Biochemist: The target is a head-tail adaptor protein from Robiginitomaculaceae: MIGRMRARVGLYSPETIADDLGGTITSWTFRHAIWAAIKPKAISETRENGRLSVTQTYLVVIRYTSRFPERARLVWNGRILRVVAASDPDTRGERLHLICEEESQ

The starting binder is a nanobody, numbered sequentially like the target: QVQLVESGGGSVQAGGSLRLSCVASGDTSIIKLVGWFRQAPGKEREGVAALIPGRNMVYYADSVKGRFTVSLDNAKNTVYLQMNSLKPEDTALYYCAAAGGIGWEDDLEKGMDYWGQGTQVTVSA

Structural biologist: All structures and binding effects here are computed predictions, not measurements.

Biochemist: In the binder's CDR2, Asn56 hydrogen-bonds to the backbones of target Thr26 and Trp28 and rests against Ser27. Is N56V better or worse than the starting design, our reference?

Structural biologist: Far worse, by prediction. No reliable complex emerges; perhaps valine's branching close to the backbone suits this spot poorly.

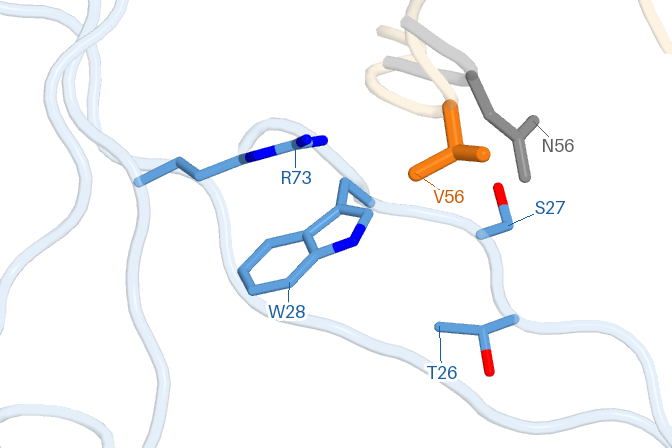
N56V overlaid on the reference pose near target Thr26, Ser27 and Trp28, with the old side chain gray, the new orange and the target blue. The close-ups each come from a single predicted structure, whose polar contacts are dashed; a bond that most other predictions lack is treated as absent in the text.

Biochemist: Binder Val58 pairs with the backbone of target Trp28 and Phe30. In CDR3, Ile102 contacts target Val75, Gly78 and Ile80, while Glu105 grazes Gly10. Evaluate V58I/I102F/E105G.

Structural biologist: Predicted affinity decreases. The pose becomes uncertain, and no single substitution can be blamed.

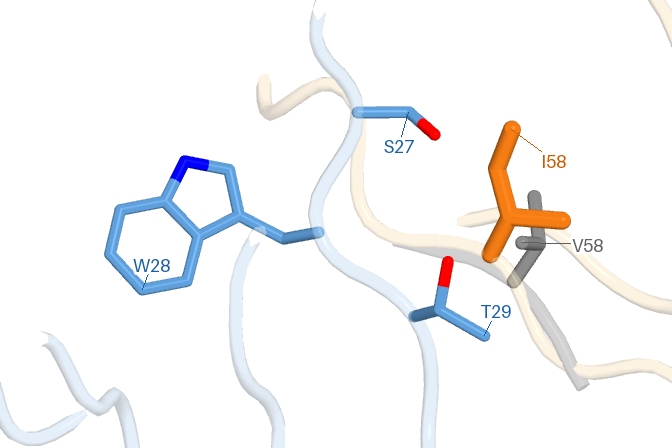
V58I beside target Ser27, Trp28 and Thr29.

Biochemist: Binder Ile52 brushes target Tyr12 and Val75, Tyr59 lies against Phe30, and Asp106 forms a salt bridge with Arg8. How would I52M/Y59M/D106E change engagement?

Structural biologist: Modelled engagement is about unchanged. Met52 also brushes target Ile80, Met59 still meets Phe30, and Glu106 keeps the bridge, so similar chemistry seems to suffice.

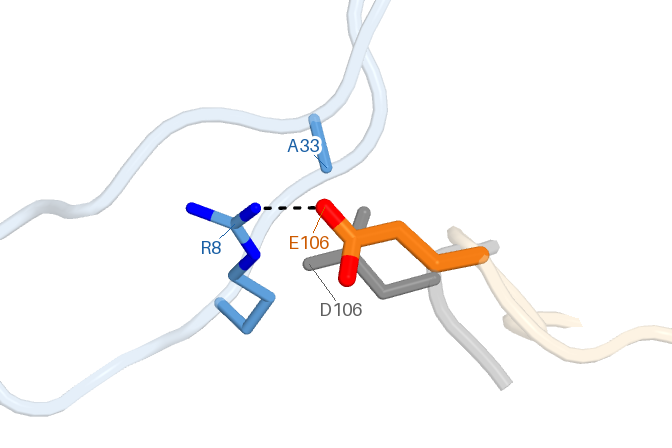
D106E near target Arg8 and Ala33.

Biochemist: Binder Met57 nestles among target Tyr12, Trp28, Arg73 and Ile80, Ala99 has no lasting contact, and Asp106 pairs with Arg8. Does M57S/A99S/D106E bind better or worse?

Structural biologist: Far worse in the prediction, with no dependable pose. Small, polar serine probably leaves methionine's largely hydrophobic pocket unfilled, though this variant doesn't isolate that.

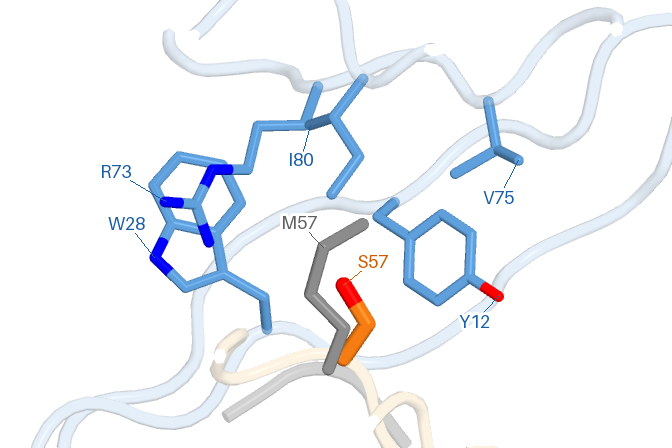
M57S overlaid on the reference pose among target Tyr12, Trp28, Arg73 and Ile80.

Biochemist: Evaluate I102Y, replacing the binder isoleucine against target Val75, Gly78 and Ile80.

Structural biologist: Computed affinity decreases. Tyrosine touches the same residues, and binder Arg55 gains a hydrogen bond to the target Gln105 backbone, so the contacts don't explain the loss.

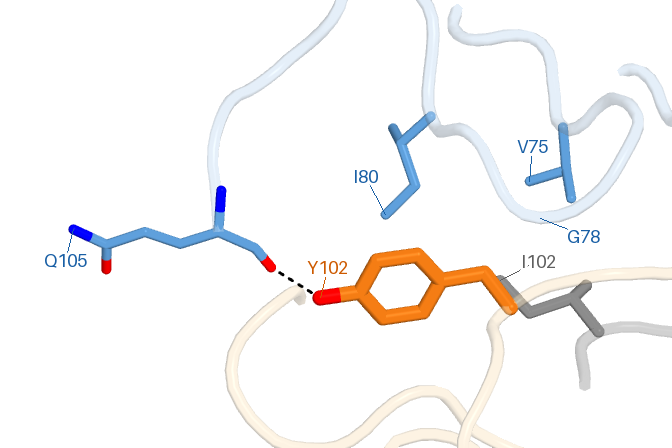
I102Y beside target Val75, Gly78 and Ile80.

Biochemist: How would N56F affect engagement, given the binder asparagine's contacts with target Thr26, Ser27 and Trp28?

Structural biologist: It leaves predicted engagement about level. Phenylalanine keeps only the backbone pairing with Trp28, suggesting that the main chain matters more than asparagine's amide.

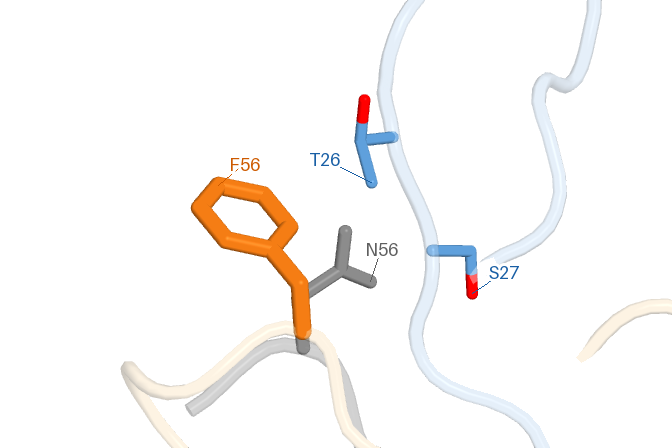
N56F beside target Thr26 and Ser27.

Biochemist: Binder Arg55 hydrogen-bonds to target Arg73 and Ser104, leans on Ile80 and forms a salt bridge with Glu103. Is R55G better or worse?

Structural biologist: It is predicted to be far worse, without a credible pose. Glycine removes the whole side chain and probably loosens the loop.

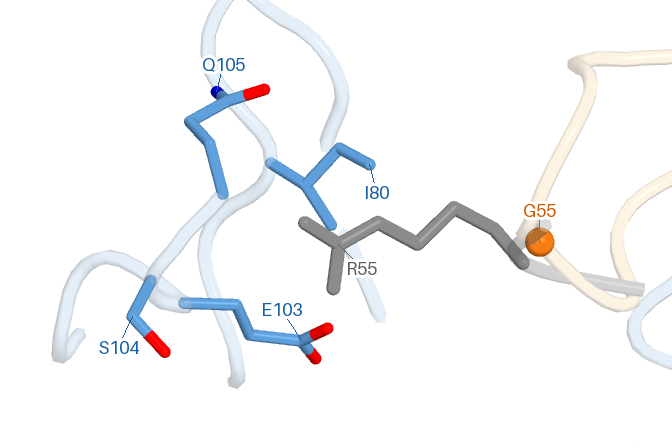
R55G overlaid on the reference pose near target Ile80, Glu103 and Ser104.

Biochemist: Evaluate V58I alone, where the binder pairs with target Trp28 and Phe30 and touches Thr29.

Structural biologist: There is no discernible effect on predicted affinity. The Thr29 contact goes, but both backbone bonds persist, which is probably what counts. The earlier loss with V58I therefore likely involved I102F or E105G.

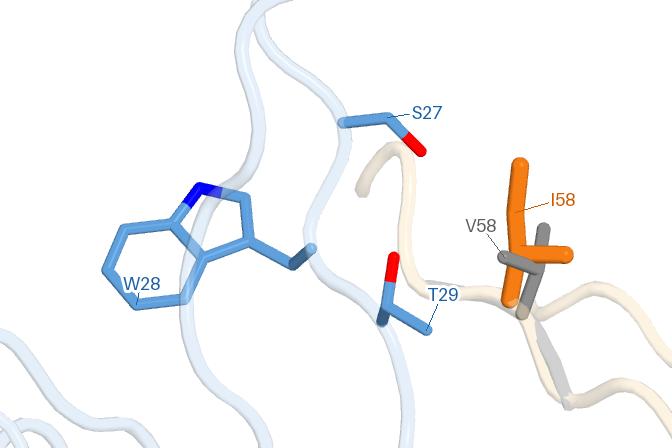
V58I near target Trp28 and Thr29.

Biochemist: How would M57F change engagement at the pocket of target Tyr12, Trp28, Arg73 and Ile80?

Structural biologist: It greatly weakens modelled engagement, leaving no trustworthy pose. A rigid ring may not fit where flexible methionine does.

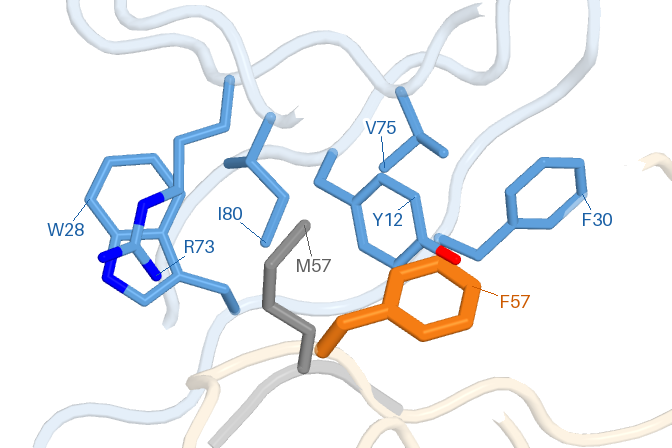
M57F overlaid on the reference pose among target Tyr12, Trp28, Arg73 and Ile80.

Biochemist: Tell me how N56Q/Y59K/D106E compares. Those binder positions meet target Thr26 to Trp28, Phe30 and Arg8, respectively.

Structural biologist: Predicted binding is far worse, and the pose is unresolved. Lysine's charge may suit Phe30 poorly, but the three effects can't be separated.

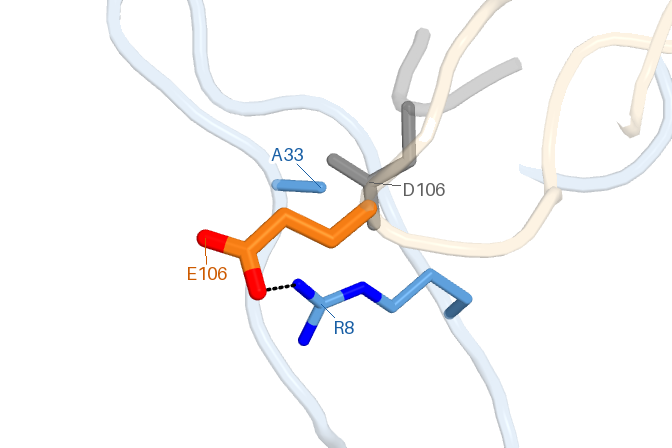
D106E beside target Arg8 and Ala33.

Biochemist: Evaluate M57I, again where the binder sits among target Tyr12, Trp28, Arg73 and Ile80.

Structural biologist: Computed affinity falls sharply, with no convincing complex. Since phenylalanine also fares badly, the pocket seems to need methionine's slender shape as well as its hydrophobicity.

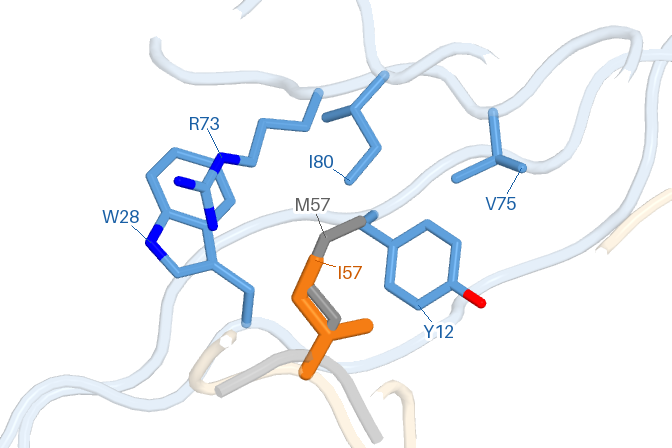
M57I overlaid on the reference pose near target Tyr12, Trp28 and Ile80.

Biochemist: How would R55Y change engagement? The binder arginine contacts target Arg73, Ile80, Glu103 and Ser104.

Structural biologist: It strengthens predicted engagement and becomes the reference. Tyrosine gives up the Glu103 salt bridge, keeps the other contacts and adds packing against target Gln105. Covering this surface apparently matters more than charge.

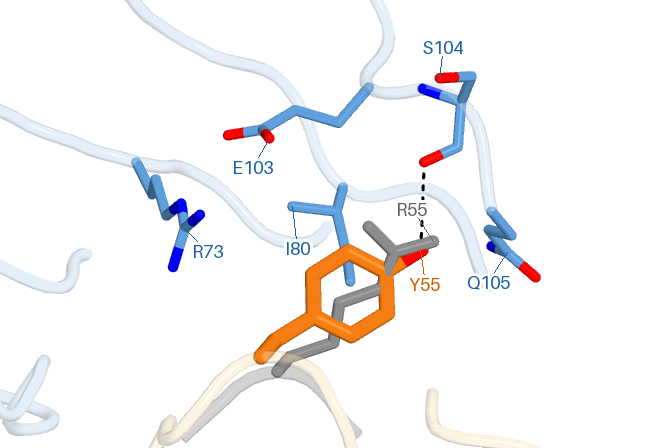
R55Y among target Arg73, Ile80, Glu103, Ser104 and Gln105.

Biochemist: Neighbouring binder Gly54 has no stable target contact. Is G54R better or worse?

Structural biologist: Better, by prediction, so the reference now carries R55Y/G54R. Arginine hydrogen-bonds to target Ser104, including its backbone, and lies against Gln105, plausibly securing the target's C-terminal end. Binder Tyr55 trades its Arg73 hydrogen bond and Gln105 contact for packing on Glu103, while binder Glu105 gains a bond to the target Asn77 backbone.

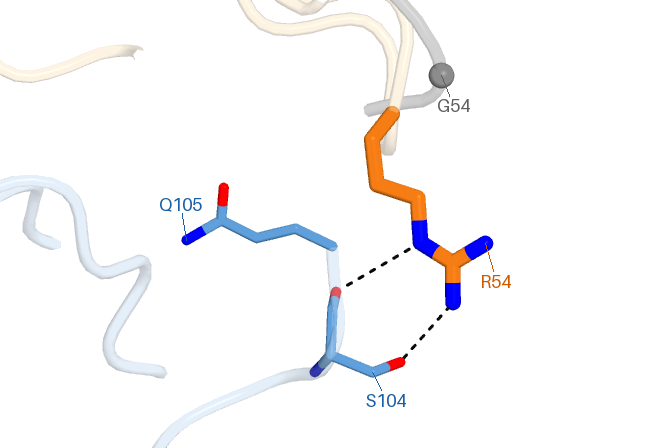
G54R beside target Ser104 and Gln105.

Biochemist: In CDR3, binder Gly103 skims target Gly78, Glu105 contacts Arg8, Val9 and Asn77, and Asp106 now simply rests against Arg8. Evaluate G103Y/E105D/D106E.

Structural biologist: Predicted affinity increases, and all three join the reference. Asp105 forms a salt bridge with target Arg8, while Tyr103 and Glu106 make no lasting contact. Binder Trp104 gains packing against target Arg8 and Val9, and Tyr55 against Ser104. The loop may be better seated, but no substitution earns the credit alone.

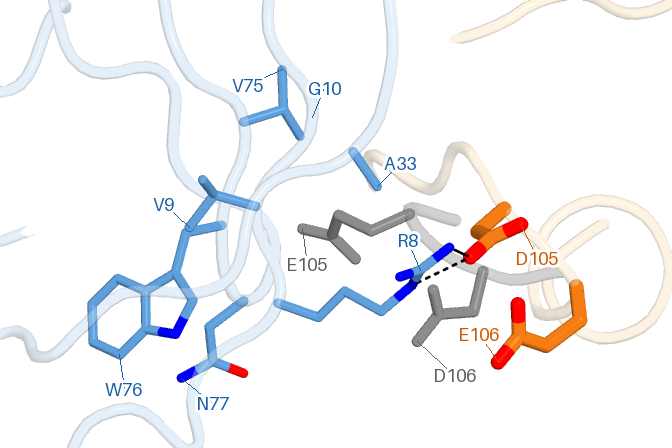
E105D and D106E near target Arg8, Val9 and Asn77.

Biochemist: How would D105N change engagement, at the binder's salt bridge with target Arg8?

Structural biologist: It severely weakens modelled engagement, and no reliable pose remains. Asparagine is similar in size but neutral, which points to the negative charge as important.

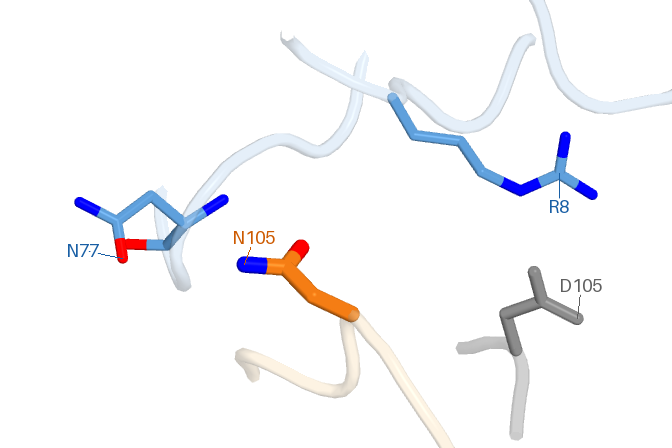
D105N overlaid on the reference pose near target Arg8 and Asn77.

Biochemist: Binder Arg54 holds target Ser104 and Gln105. Does R54H bind better or worse?

Structural biologist: Worse, in the prediction. Histidine only grazes them, probably lacking arginine's reach. Binder Tyr55 regains its bond to target Arg73 but loses packing on Ser104, and the bridge from binder Asp105 to target Arg8 disappears.

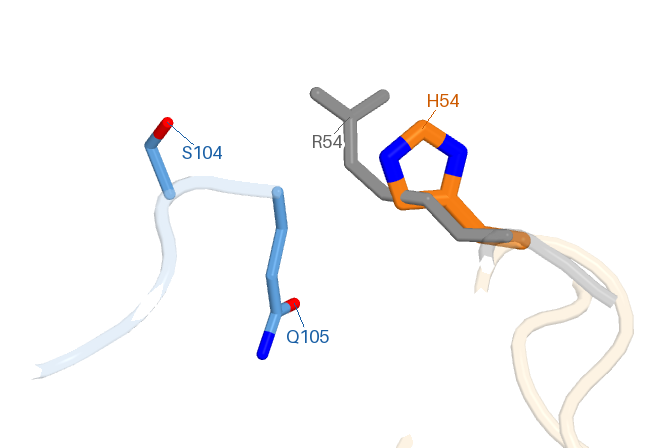
R54H beside target Ser104 and Gln105.

Biochemist: Evaluate R54H/Y55D/Y59D. Binder Arg54 meets target Ser104 and Gln105, Tyr55 covers Arg73, Ile80, Glu103 and Ser104, and Tyr59 touches Phe30.

Structural biologist: Computed affinity drops steeply, with no dependable complex. R54H already costs something alone, and the aspartates probably add to that by placing charge against target Ile80, Glu103 and Phe30.

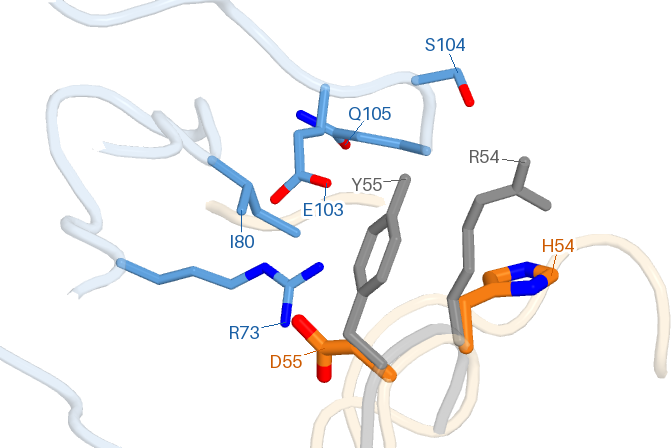
Y55D and R54H overlaid on the reference pose near target Ile80, Glu103 and Ser104.

Biochemist: How would N56H/M57Y/V58H change engagement? This binder stretch runs along target Thr26 to Phe30 and fills the pocket by Tyr12.

Structural biologist: It weakens predicted engagement greatly, leaving the pose undetermined. Tyr57 is a suspect, given phenylalanine's result there, but the histidines may contribute.

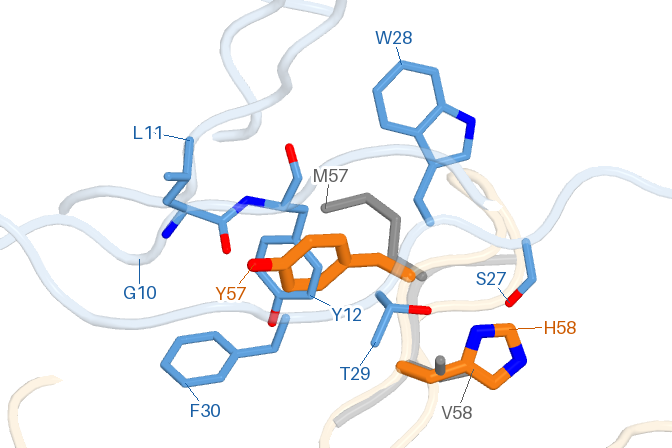
M57Y and V58H overlaid on the reference pose near target Tyr12, Trp28 and Phe30.

Biochemist: Which design is best overall?

Structural biologist: The one carrying G54R/R55Y/G103Y/E105D/D106E, predicted to bind far better than the start and with a confidently modelled interface: QVQLVESGGGSVQAGGSLRLSCVASGDTSIIKLVGWFRQAPGKEREGVAALIPRYNMVYYADSVKGRFTVSLDNAKNTVYLQMNSLKPEDTALYYCAAAGGIYWDEDLEKGMDYWGQGTQVTVSA

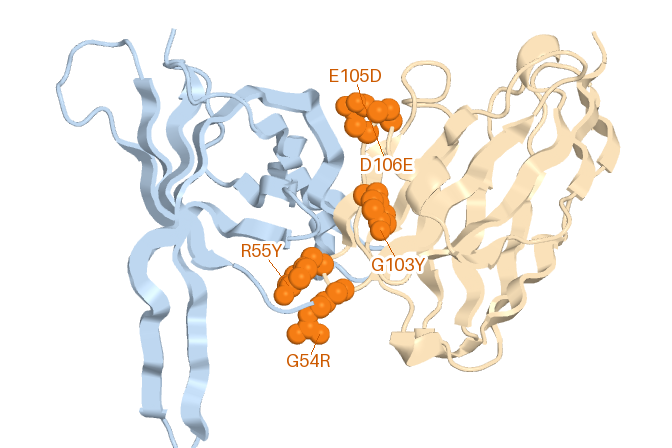
The final complex, with the target pale blue, the binder pale orange and side chains that differ from the start as orange spheres.

Biochemist: What does this target want from a binder?

Structural biologist: The predictions favor a CDR2 whose positions 56 and 58 pair with the backbone of target Trp28 and Phe30, with Met57 filling the pocket of Tyr12, Trp28, Arg73 and Ile80. Binder Arg54 supplies long-reaching hydrogen bonds to target Ser104, Tyr55 a broad ring over Ile80 and Glu103, and position 59 an uncharged surface against Phe30. In CDR1, Lys32 hydrogen-bonds to target Gln105.

In CDR3, they favor aliphatic Ile102 against target Gly78 and Ile80, bulky Trp104 across Arg8 to Gly10, Phe30, Ala33 and Val75, and negatively charged Asp105 facing Arg8.

They tolerate Phe56 or Ile58 in the starting binder, but argue against histidine at 54, glycine at 55, valine at 56, rings or branching at 57, tyrosine at 102 and neutralizing Asp105.